Interviewer: The target is a Knr4/Smi1-like domain-containing protein: MDIDDVIRELRARNEPVPIPTRLPSAEEVEAAELRLGIPFPAAFRHYLLKASDVACGVVEPVTITLPGSHTDLFKVVDRAWNDFGVPRNLLPFCEDNADFYCMNSDGEVVFWSHNGWPSQKWSNPADWTEQVWLNDLDGP

The starting design is a 78-residue minibinder: REREIEEIVQKSWDRIGASMAKALPRRGLPLSNLSMISEQTLENAIDRIVLLLGPGLTEADIERVKELSRREFEKLRQ

Folding the sequences together gives this model.
């Protein structure tokens, strides 16, 4: 599936909450990119603009519209870079049990483990979304 | 209210446990790289449960969520 296909599937599986999350504006995404000081891959920017209001399953990628939340991009990145030593050229976008899925400058997704295990890699965020996030929703 | 809290906490932690049981295949890692559940997962779960319950939670309600979540976390940690 391409990125638009996985976003459509994510939205179909969204779990409603009493106070719904909103999507960020393009200006908010730009400000977040400037604040972090590394460029956002195109697919990550697209995710933020089109799907970052979705919550489904145990896998919870970052948001920029819920300051103070455990999914807040800046909290997740701060923990990854400063507490766990994830390299600053990787963009941590999803914490999972004190490990991190990160995007590299080539648009690939890598897994960074605090145990130092060699990371699994996905060619792009759409493949990661299909194989990890959506796959987790389908149960055992 | 108390029953709603217990039901949401239990459903949330059952899902976490199921995901932990299959986390290595999900992450693409061999079974020899088993991970113990982290305190970060406990904090995240509490935050998510509070959002699912919505507005109107008292401090006692939040403390109940934390207490029940700690019990479930300890079961998974053992």
């Amino acid at each position: 599936m391409d990125i638009d296909d996985v976003i459509r599937e994510l939205r179909a599986r969204n779990e409603p909450v009493p106070i719904p999350t909103r999507l960020p504006s393009a200006e908010e995404v730009e400000a977040a990119e400037l604040r972090l000081g590394i460029p956002f891959p195109a697919a990550f920017r697209h995710y933020l603009l089109k799907a970052s209001d979705v919550a489904c399953g145990v896998v919870e990628p970052v948001t920029i519209t819920l300051p103070g939340s455990h999914t807040d991009l800046f909290k997740v990145v701060d923990r990854a870079w400063n507490d766990f030593g994830v390299p600053r050229n990787l963009l941590p976008f999803c914490e999972d049990n004190a490990d991190f899925y990160c995007m590299n400058s080539d648009g690939e997704v890598v897994f960074w483990s605090h145990n130092g295990w060699p990371s699994q890699k996905w060619s792009n965020p759409a493949d990661w979304t299909e194989q990890v996030w959506l796959n987790d929703l389908d149960g055992p | 209210r108390e029953r709603e809290i217990e039901e949401i906490v239990q459903k949330s932690w059952d899902r976490i446990g199921a995901s932990m049981a299959k986390a290595l295949p999900r992450r693409g890692l061999p079974l020899s790289n088993l991970s113990m559940i982290s305190e970060q997962t406990l904090e995240n779960a509490i935050d998510r449960i509070v959002l699912l319950l919505g507005p109107g939670l008292t401090e006692a309600d939040i403390e109940r969520v934390k207490e029940l979540s700690r019990r479930e976390f300890e079961k998974l940690r053992q």

Where do they meet?

Designer: The binder's first helix faces the target's Glu15, Val58, Asp96 and Asp136. Its short second helix and flanking loops meet Trp117 and Asn97, and its third helix reaches Glu60, His70, Arg79 and Glu95. All structures and outcomes here are computed, with no lab measurement behind them. Each mutant is compared with the reference, the best design so far.

Interviewer: The binder's Leu52, in helix 3, grazes the target's Val17 and Pro18. Might changing leucine 52 to arginine make a weaker binder?

Designer: Not weaker, just equivalent in the prediction, so it isn't kept. Arg52 rests on Val17 and forms a salt bridge with the target's Glu15, but the binder's Arg48 loses its own bridge there, possibly an even trade.

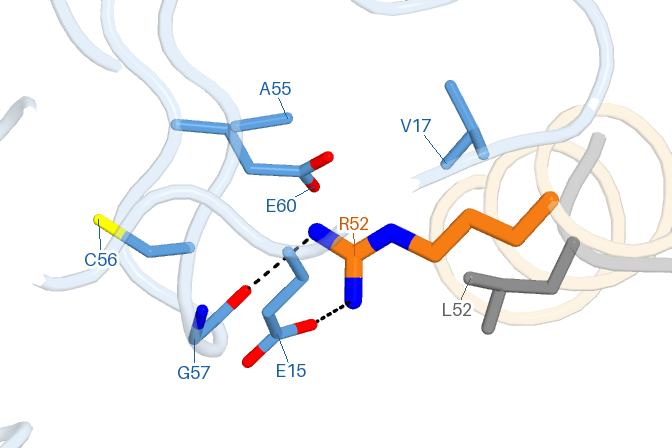
Leucine 52 to arginine near Glu15 and Val17, with the old side chain gray, the new one orange and target residues blue. These views use one predicted model apiece and draw its polar contacts as dashes; a bond that most other predictions lack is treated as absent in the text.

Interviewer: Arg48, also in helix 3, bridges to the target's Glu15 and Glu60 and hydrogen-bonds to its Gly57 backbone. Is the binder improved by arginine 48 to histidine?

Designer: It appears not; predicted binding worsens greatly, and we keep arginine. The mutant has no reliable placement on the target. Histidine is shorter and mostly uncharged, so it probably cannot serve this acidic patch.

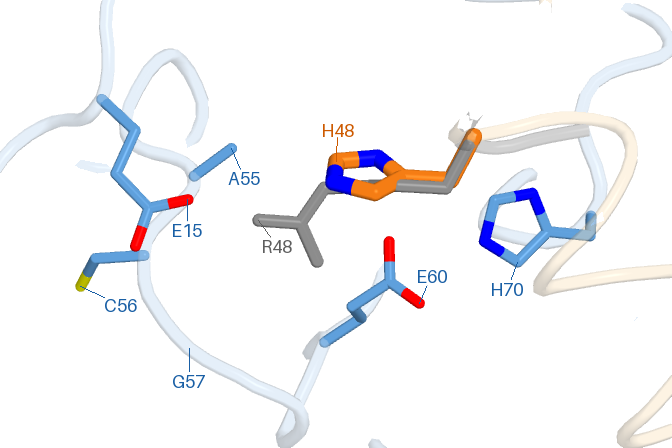
Arginine 48 to histidine, overlaid on the reference pose near the target's Glu15, Gly57 and Glu60.

Interviewer: Met20, in helix 1, only brushes the target's Asn97. Does binding survive methionine 20 to arginine intact?

Designer: Yes, and it is predicted to improve, making this mutant the reference. Arg20 also only brushes Asn97, so the contacts don't explain the gain. Positive charge near the target's Asp96 may help.

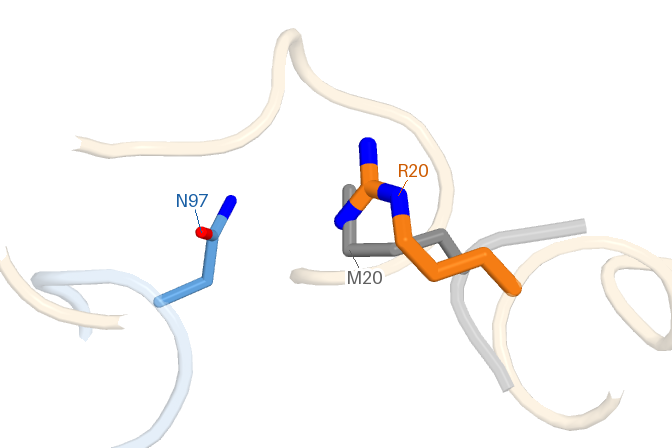
Methionine 20 to arginine beside the target's Asn97.

Interviewer: In helix 1, Arg15 pairs with the target's Glu15 and lies against its Gly57 and Val58. Ser35 in helix 2 skims the target's Asn97, Asn115 and Trp117, while Asp61 in helix 4 has no lasting contact. Is a mutant with arginine 15 to glutamine, serine 35 to lysine and aspartate 61 to glutamate worth pursuing?

Designer: No, it is predicted to bind worse, and is dropped. Gln15 only grazes Glu15 and Val58, neither other new residue holds a contact, and the binder's Arg48 loses its bond to Gly57. I suspect the missing salt bridge, though the edits aren't separated.

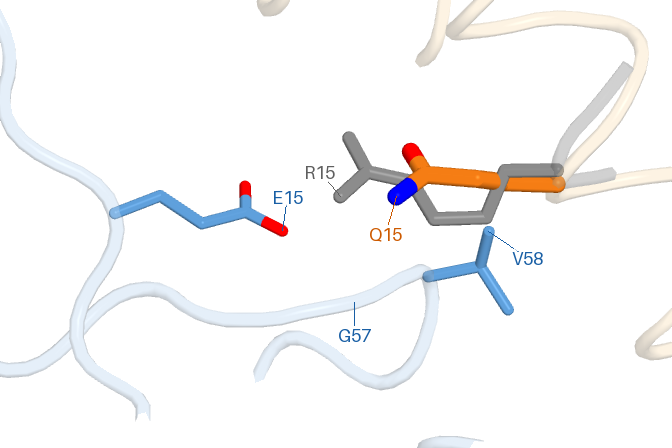
Arginine 15 to glutamine near the target's Glu15, Gly57 and Val58.

Interviewer: Take arginine 15 to methionine, serine 19 to lysine and glycine 54 to asparagine. Arg15 has that same bridge, Ser19 in helix 1 touches the target's Val58 and hydrogen-bonds to its Asp136, and Gly54, in a loop, brushes its Pro18. Does this mutant hold on more tightly?

Designer: Seemingly not; its modelled grip loosens sharply, so the reference stands. Met15 keeps the packing but cannot form the bridge. Lys19 trades the Asp136 hydrogen bond for a bridge to Asp96, Asn54 still just brushes Pro18, and the binder's Ile16 loses Val58. Lost charge at 15 or crowding at 19 could be responsible.

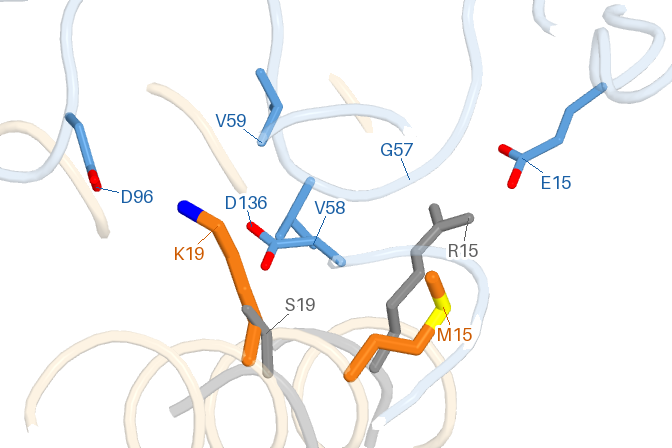
Serine 19 to lysine and arginine 15 to methionine, with the target's Glu15, Val58, Asp96 and Asp136.

Interviewer: Ile8 and Pro25, in helix 1, make no steady contact, and Leu52 skims the target's Pro16 to Pro18. Are isoleucine 8 to glutamate, proline 25 to lysine and leucine 52 to arginine together predicted to strengthen or weaken binding?

Designer: Predicted to strengthen it, and all three enter the reference. Glu8 and Lys25 stay off the target, and Arg52 again takes over the Glu15 bridge from Arg48. The binder's Arg20 now bridges to Asp96. Removing proline may steady the helix, but no single edit can be credited, and Arg52 alone was neutral in the starting design.

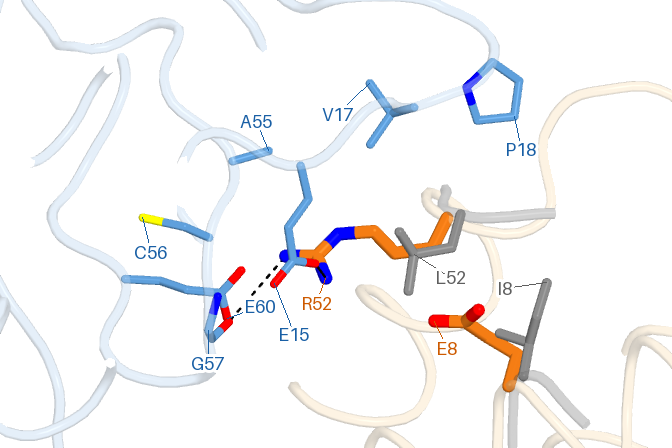
Leucine 52 to arginine and isoleucine 8 to glutamate, with the target's Glu15, Val17 and Glu60.

Interviewer: Arg20 and Arg27, in helix 1, both pair with the target's Asp96, and Arg27 also contacts its Tyr101 and Phe111. Gln40 in helix 3 hydrogen-bonds to its Arg79. Would arginine 20 to glutamate, arginine 27 to leucine and glutamine 40 to arginine make a weaker binder?

Designer: Not weaker; the prediction is about level, and none is kept. Glu20 sits near Asp96 and Arg40 near Arg79, both like-charge pairings. However, Arg40 bridges to the target's Glu95, and Leu27 nestles against its Phe111, Trp117, Pro118 and Gln120. Those gains may offset the lost bridges.

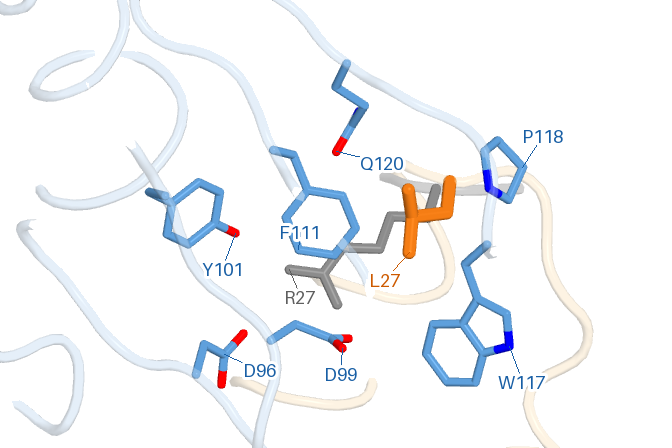
Arginine 27 to leucine among the target's Asp96, Phe111, Trp117 and Pro118.

Interviewer: Leu51, in helix 3, hardly reaches the target's Pro18 and His70. Does leucine 51 to arginine improve the binder?

Designer: It appears not; predicted binding barely moves, and leucine stays. Arg51 leans on the target's Ser69 but finds no salt bridge, so its charge probably adds little.

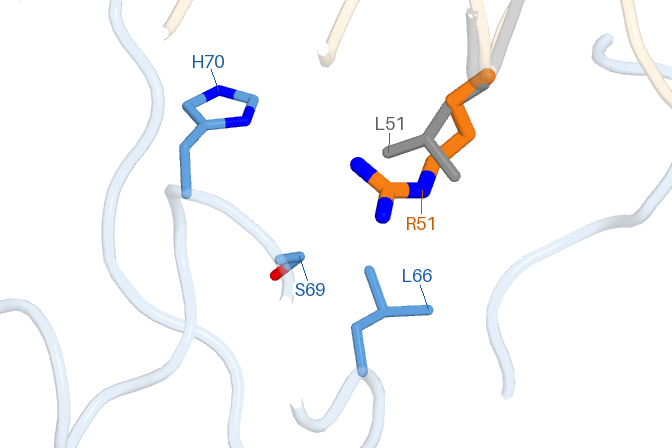
Leucine 51 to arginine near the target's Ser69 and His70.

Interviewer: The reference's Arg52 pairs with the target's Glu15. Does binding survive arginine 52 to lysine?

Designer: Yes, intact as modelled, though without a gain to carry forward. Lys52 makes the same bridge, suggesting either positive side chain serves.

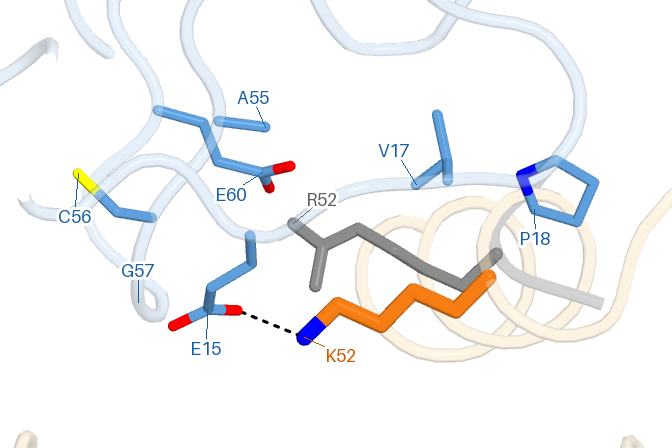
Arginine 52 to lysine near the target's Glu15 and Val17.

Interviewer: Asp47, in helix 3, hydrogen-bonds to the backbone and side chain of the target's His70. Is aspartate 47 to tyrosine worth pursuing?

Designer: Not for binding, which is predicted to be about unchanged. Tyr47 loses those bonds but lies against Ser69 and His70, while the binder's Arg48 regains Glu15 and Gly57. These contacts may compensate.

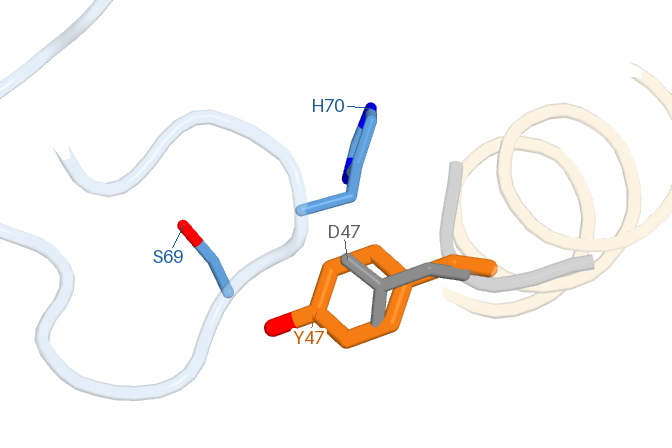
Aspartate 47 to tyrosine beside the target's Ser69 and His70.

Interviewer: Ile37, in the loop after helix 2, grazes the target's Asn97. Does isoleucine 37 to valine tighten the hold?

Designer: Seemingly not; the computed grip stays similar, so isoleucine remains. Val37 grazes Asn97 too, and the missing carbon probably did little at the interface.

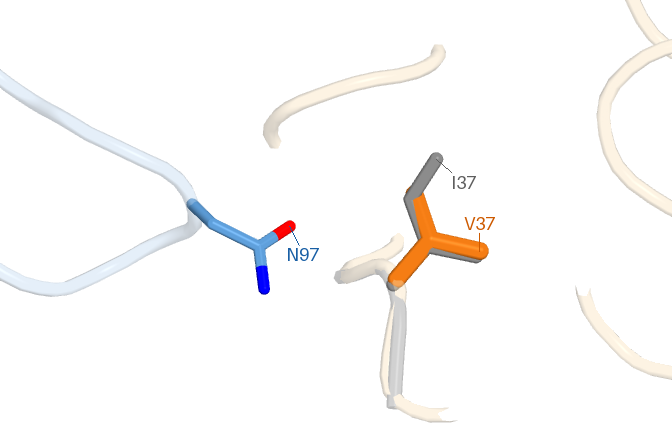
Isoleucine 37 to valine near the target's Asn97.

Interviewer: Back at Leu51, with its faint contact to the target's Pro18 and His70, is leucine 51 to isoleucine predicted to strengthen or weaken binding?

Designer: Neither; predicted binding stays about the same, and the reference holds. Ile51 only skims Ser69 and His70. As with arginine here, the position seems too peripheral to matter much.

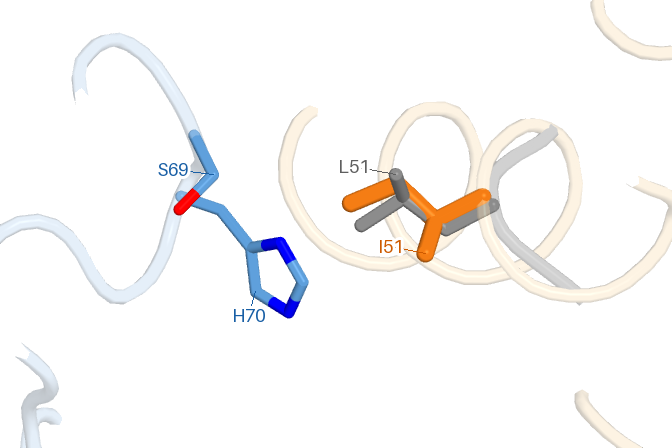
Leucine 51 to isoleucine near the target's Ser69 and His70.

Interviewer: Pro55, in the loop after helix 3, rests on the target's Ile19. Might proline 55 to leucine weaken the binder?

Designer: No, it is equivalent in the model, and proline stays. Leu55 rests on Ile19 as well, so either nonpolar side chain seems adequate.

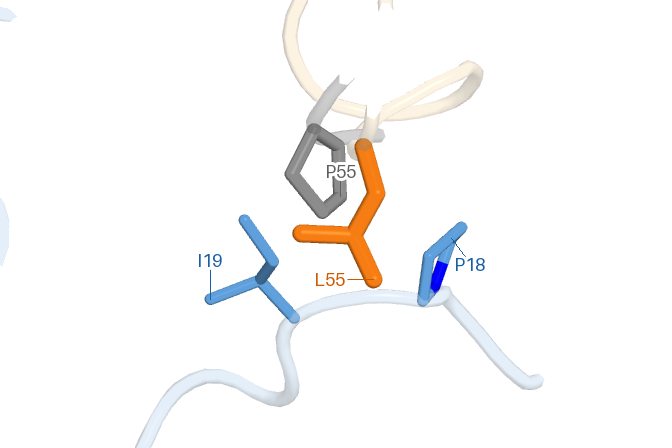
Proline 55 to leucine beside the target's Pro18 and Ile19.

Interviewer: Gln40 lies against the target's Arg79 and hydrogen-bonds to it. Is the binder improved by glutamine 40 to serine?

Designer: It appears not; the prediction hardly changes, so we keep glutamine. The shorter Ser40 bonds to the target's Glu95 instead, perhaps replacing one polar contact with a comparable one.

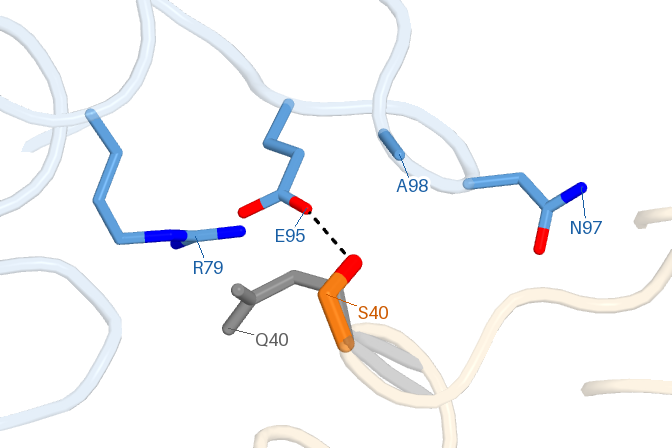
Glutamine 40 to serine near the target's Arg79 and Glu95.

Interviewer: And Asp47, bonded to the target's His70: does binding survive aspartate 47 to glutamate?

Designer: Yes, it is predicted to stay intact, and the reference is unchanged. Glu47 keeps the bonds to His70 and also reaches Ser69. The extra length seems to fit without adding much.

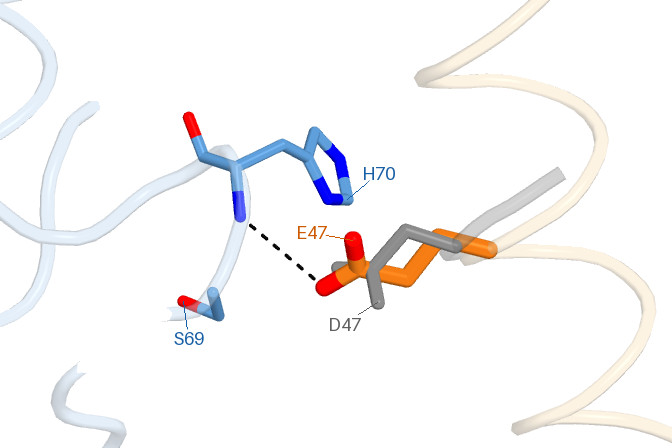
Aspartate 47 to glutamate beside the target's Ser69 and His70.

Interviewer: In helix 1, Arg15 pairs with the target's Glu15, Ile16 sits on its Val58, and Arg27 engages its Asp96, Tyr101 and Phe111. Is combining arginine 15 to glutamine, isoleucine 16 to valine and arginine 27 to lysine worth pursuing?

Designer: No, it is expected to bind worse. Gln15 touches Val58 but loses the bridge, although the binder's Lys11 picks up Glu15. Val16 barely reaches Val58. Lys27 keeps Phe111 and bonds to the target's Gln120, but loses Asp96 and Tyr101. Every mutant lacking Arg15 so far has fallen in the predictions, which suggests it matters, though each carries other edits.

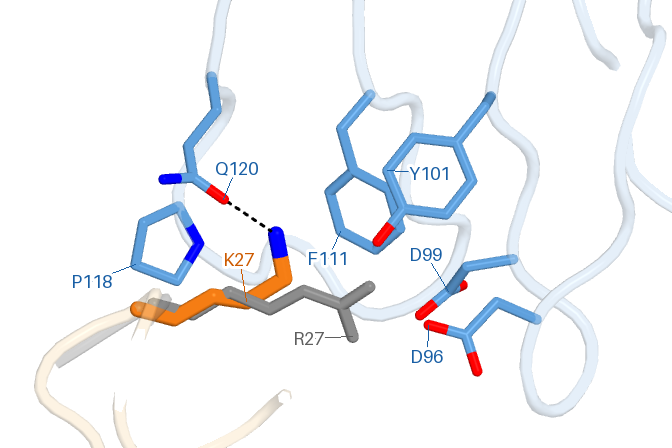
Arginine 27 to lysine near the target's Asp96, Tyr101, Phe111 and Gln120.

Interviewer: Besides Ile16 on the target's Val58, loop residue Leu29 and helix 2's Met36 both cover its Trp117, and Met36's backbone bonds to its Asn97. Do isoleucine 16 to leucine, leucine 29 to alanine and methionine 36 to alanine give a tighter hold?

Designer: Seemingly not; the modelled grip loosens, and the edits are dropped. Leu16 still meets Val58 and Ala36 keeps the backbone bond, but neither alanine reaches Trp117. The binder's Gln40 also loses its bond to Arg79. Uncovering the tryptophan is the likeliest cost, though it isn't tested alone.

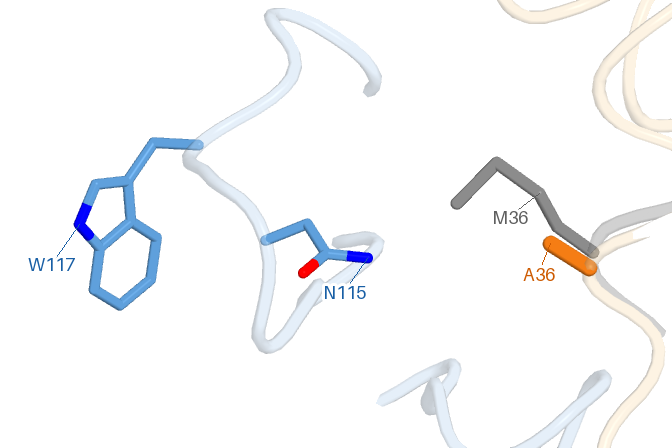
Methionine 36 to alanine near the target's Asn115 and Trp117.

Interviewer: Which design comes out best?

Designer: The one carrying isoleucine 8 to glutamate, methionine 20 to arginine, proline 25 to lysine and leucine 52 to arginine. It is predicted to bind far better than the start, with a confidently modelled interface.

Its sequence is: REREIEEEVQKSWDRIGASRAKALKRRGLPLSNLSMISEQTLENAIDRIVLRLGPGLTEADIERVKELSRREFEKLRQ

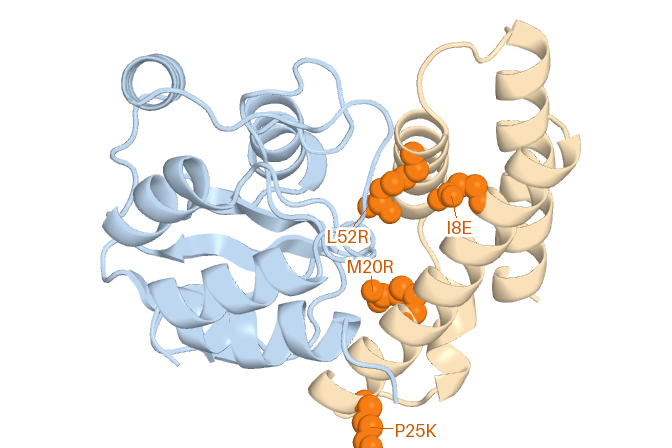
The final complex, with the target pale blue, the binder pale orange and side chains that differ from the start as orange spheres.

Interviewer: So what does this target want from a binder?

Designer: The predictions favor positive charge facing its acidic residues. The clearest case is binder Arg48 at the target's Glu60, with less direct support for Arg15 at Glu15. Arginine beats methionine at binder position 20, near Asp96, although a mutant reversing that charge holds level alongside other edits. Position 52 takes arginine or lysine, and 27 has arginine for Asp96 or, in that same level mutant, leucine for the aromatic patch.

They also favor substantial nonpolar side chains at binder positions 29 and 36 over the target's Trp117, and at 16 against its Val58. Binder positions 37, 40, 47, 51 and 55 tolerate the substitutions tried without gaining from them. Avoid histidine at 48, and be wary of removing the charge at 15, enlarging Ser19 or shrinking the side chains that cover Trp117.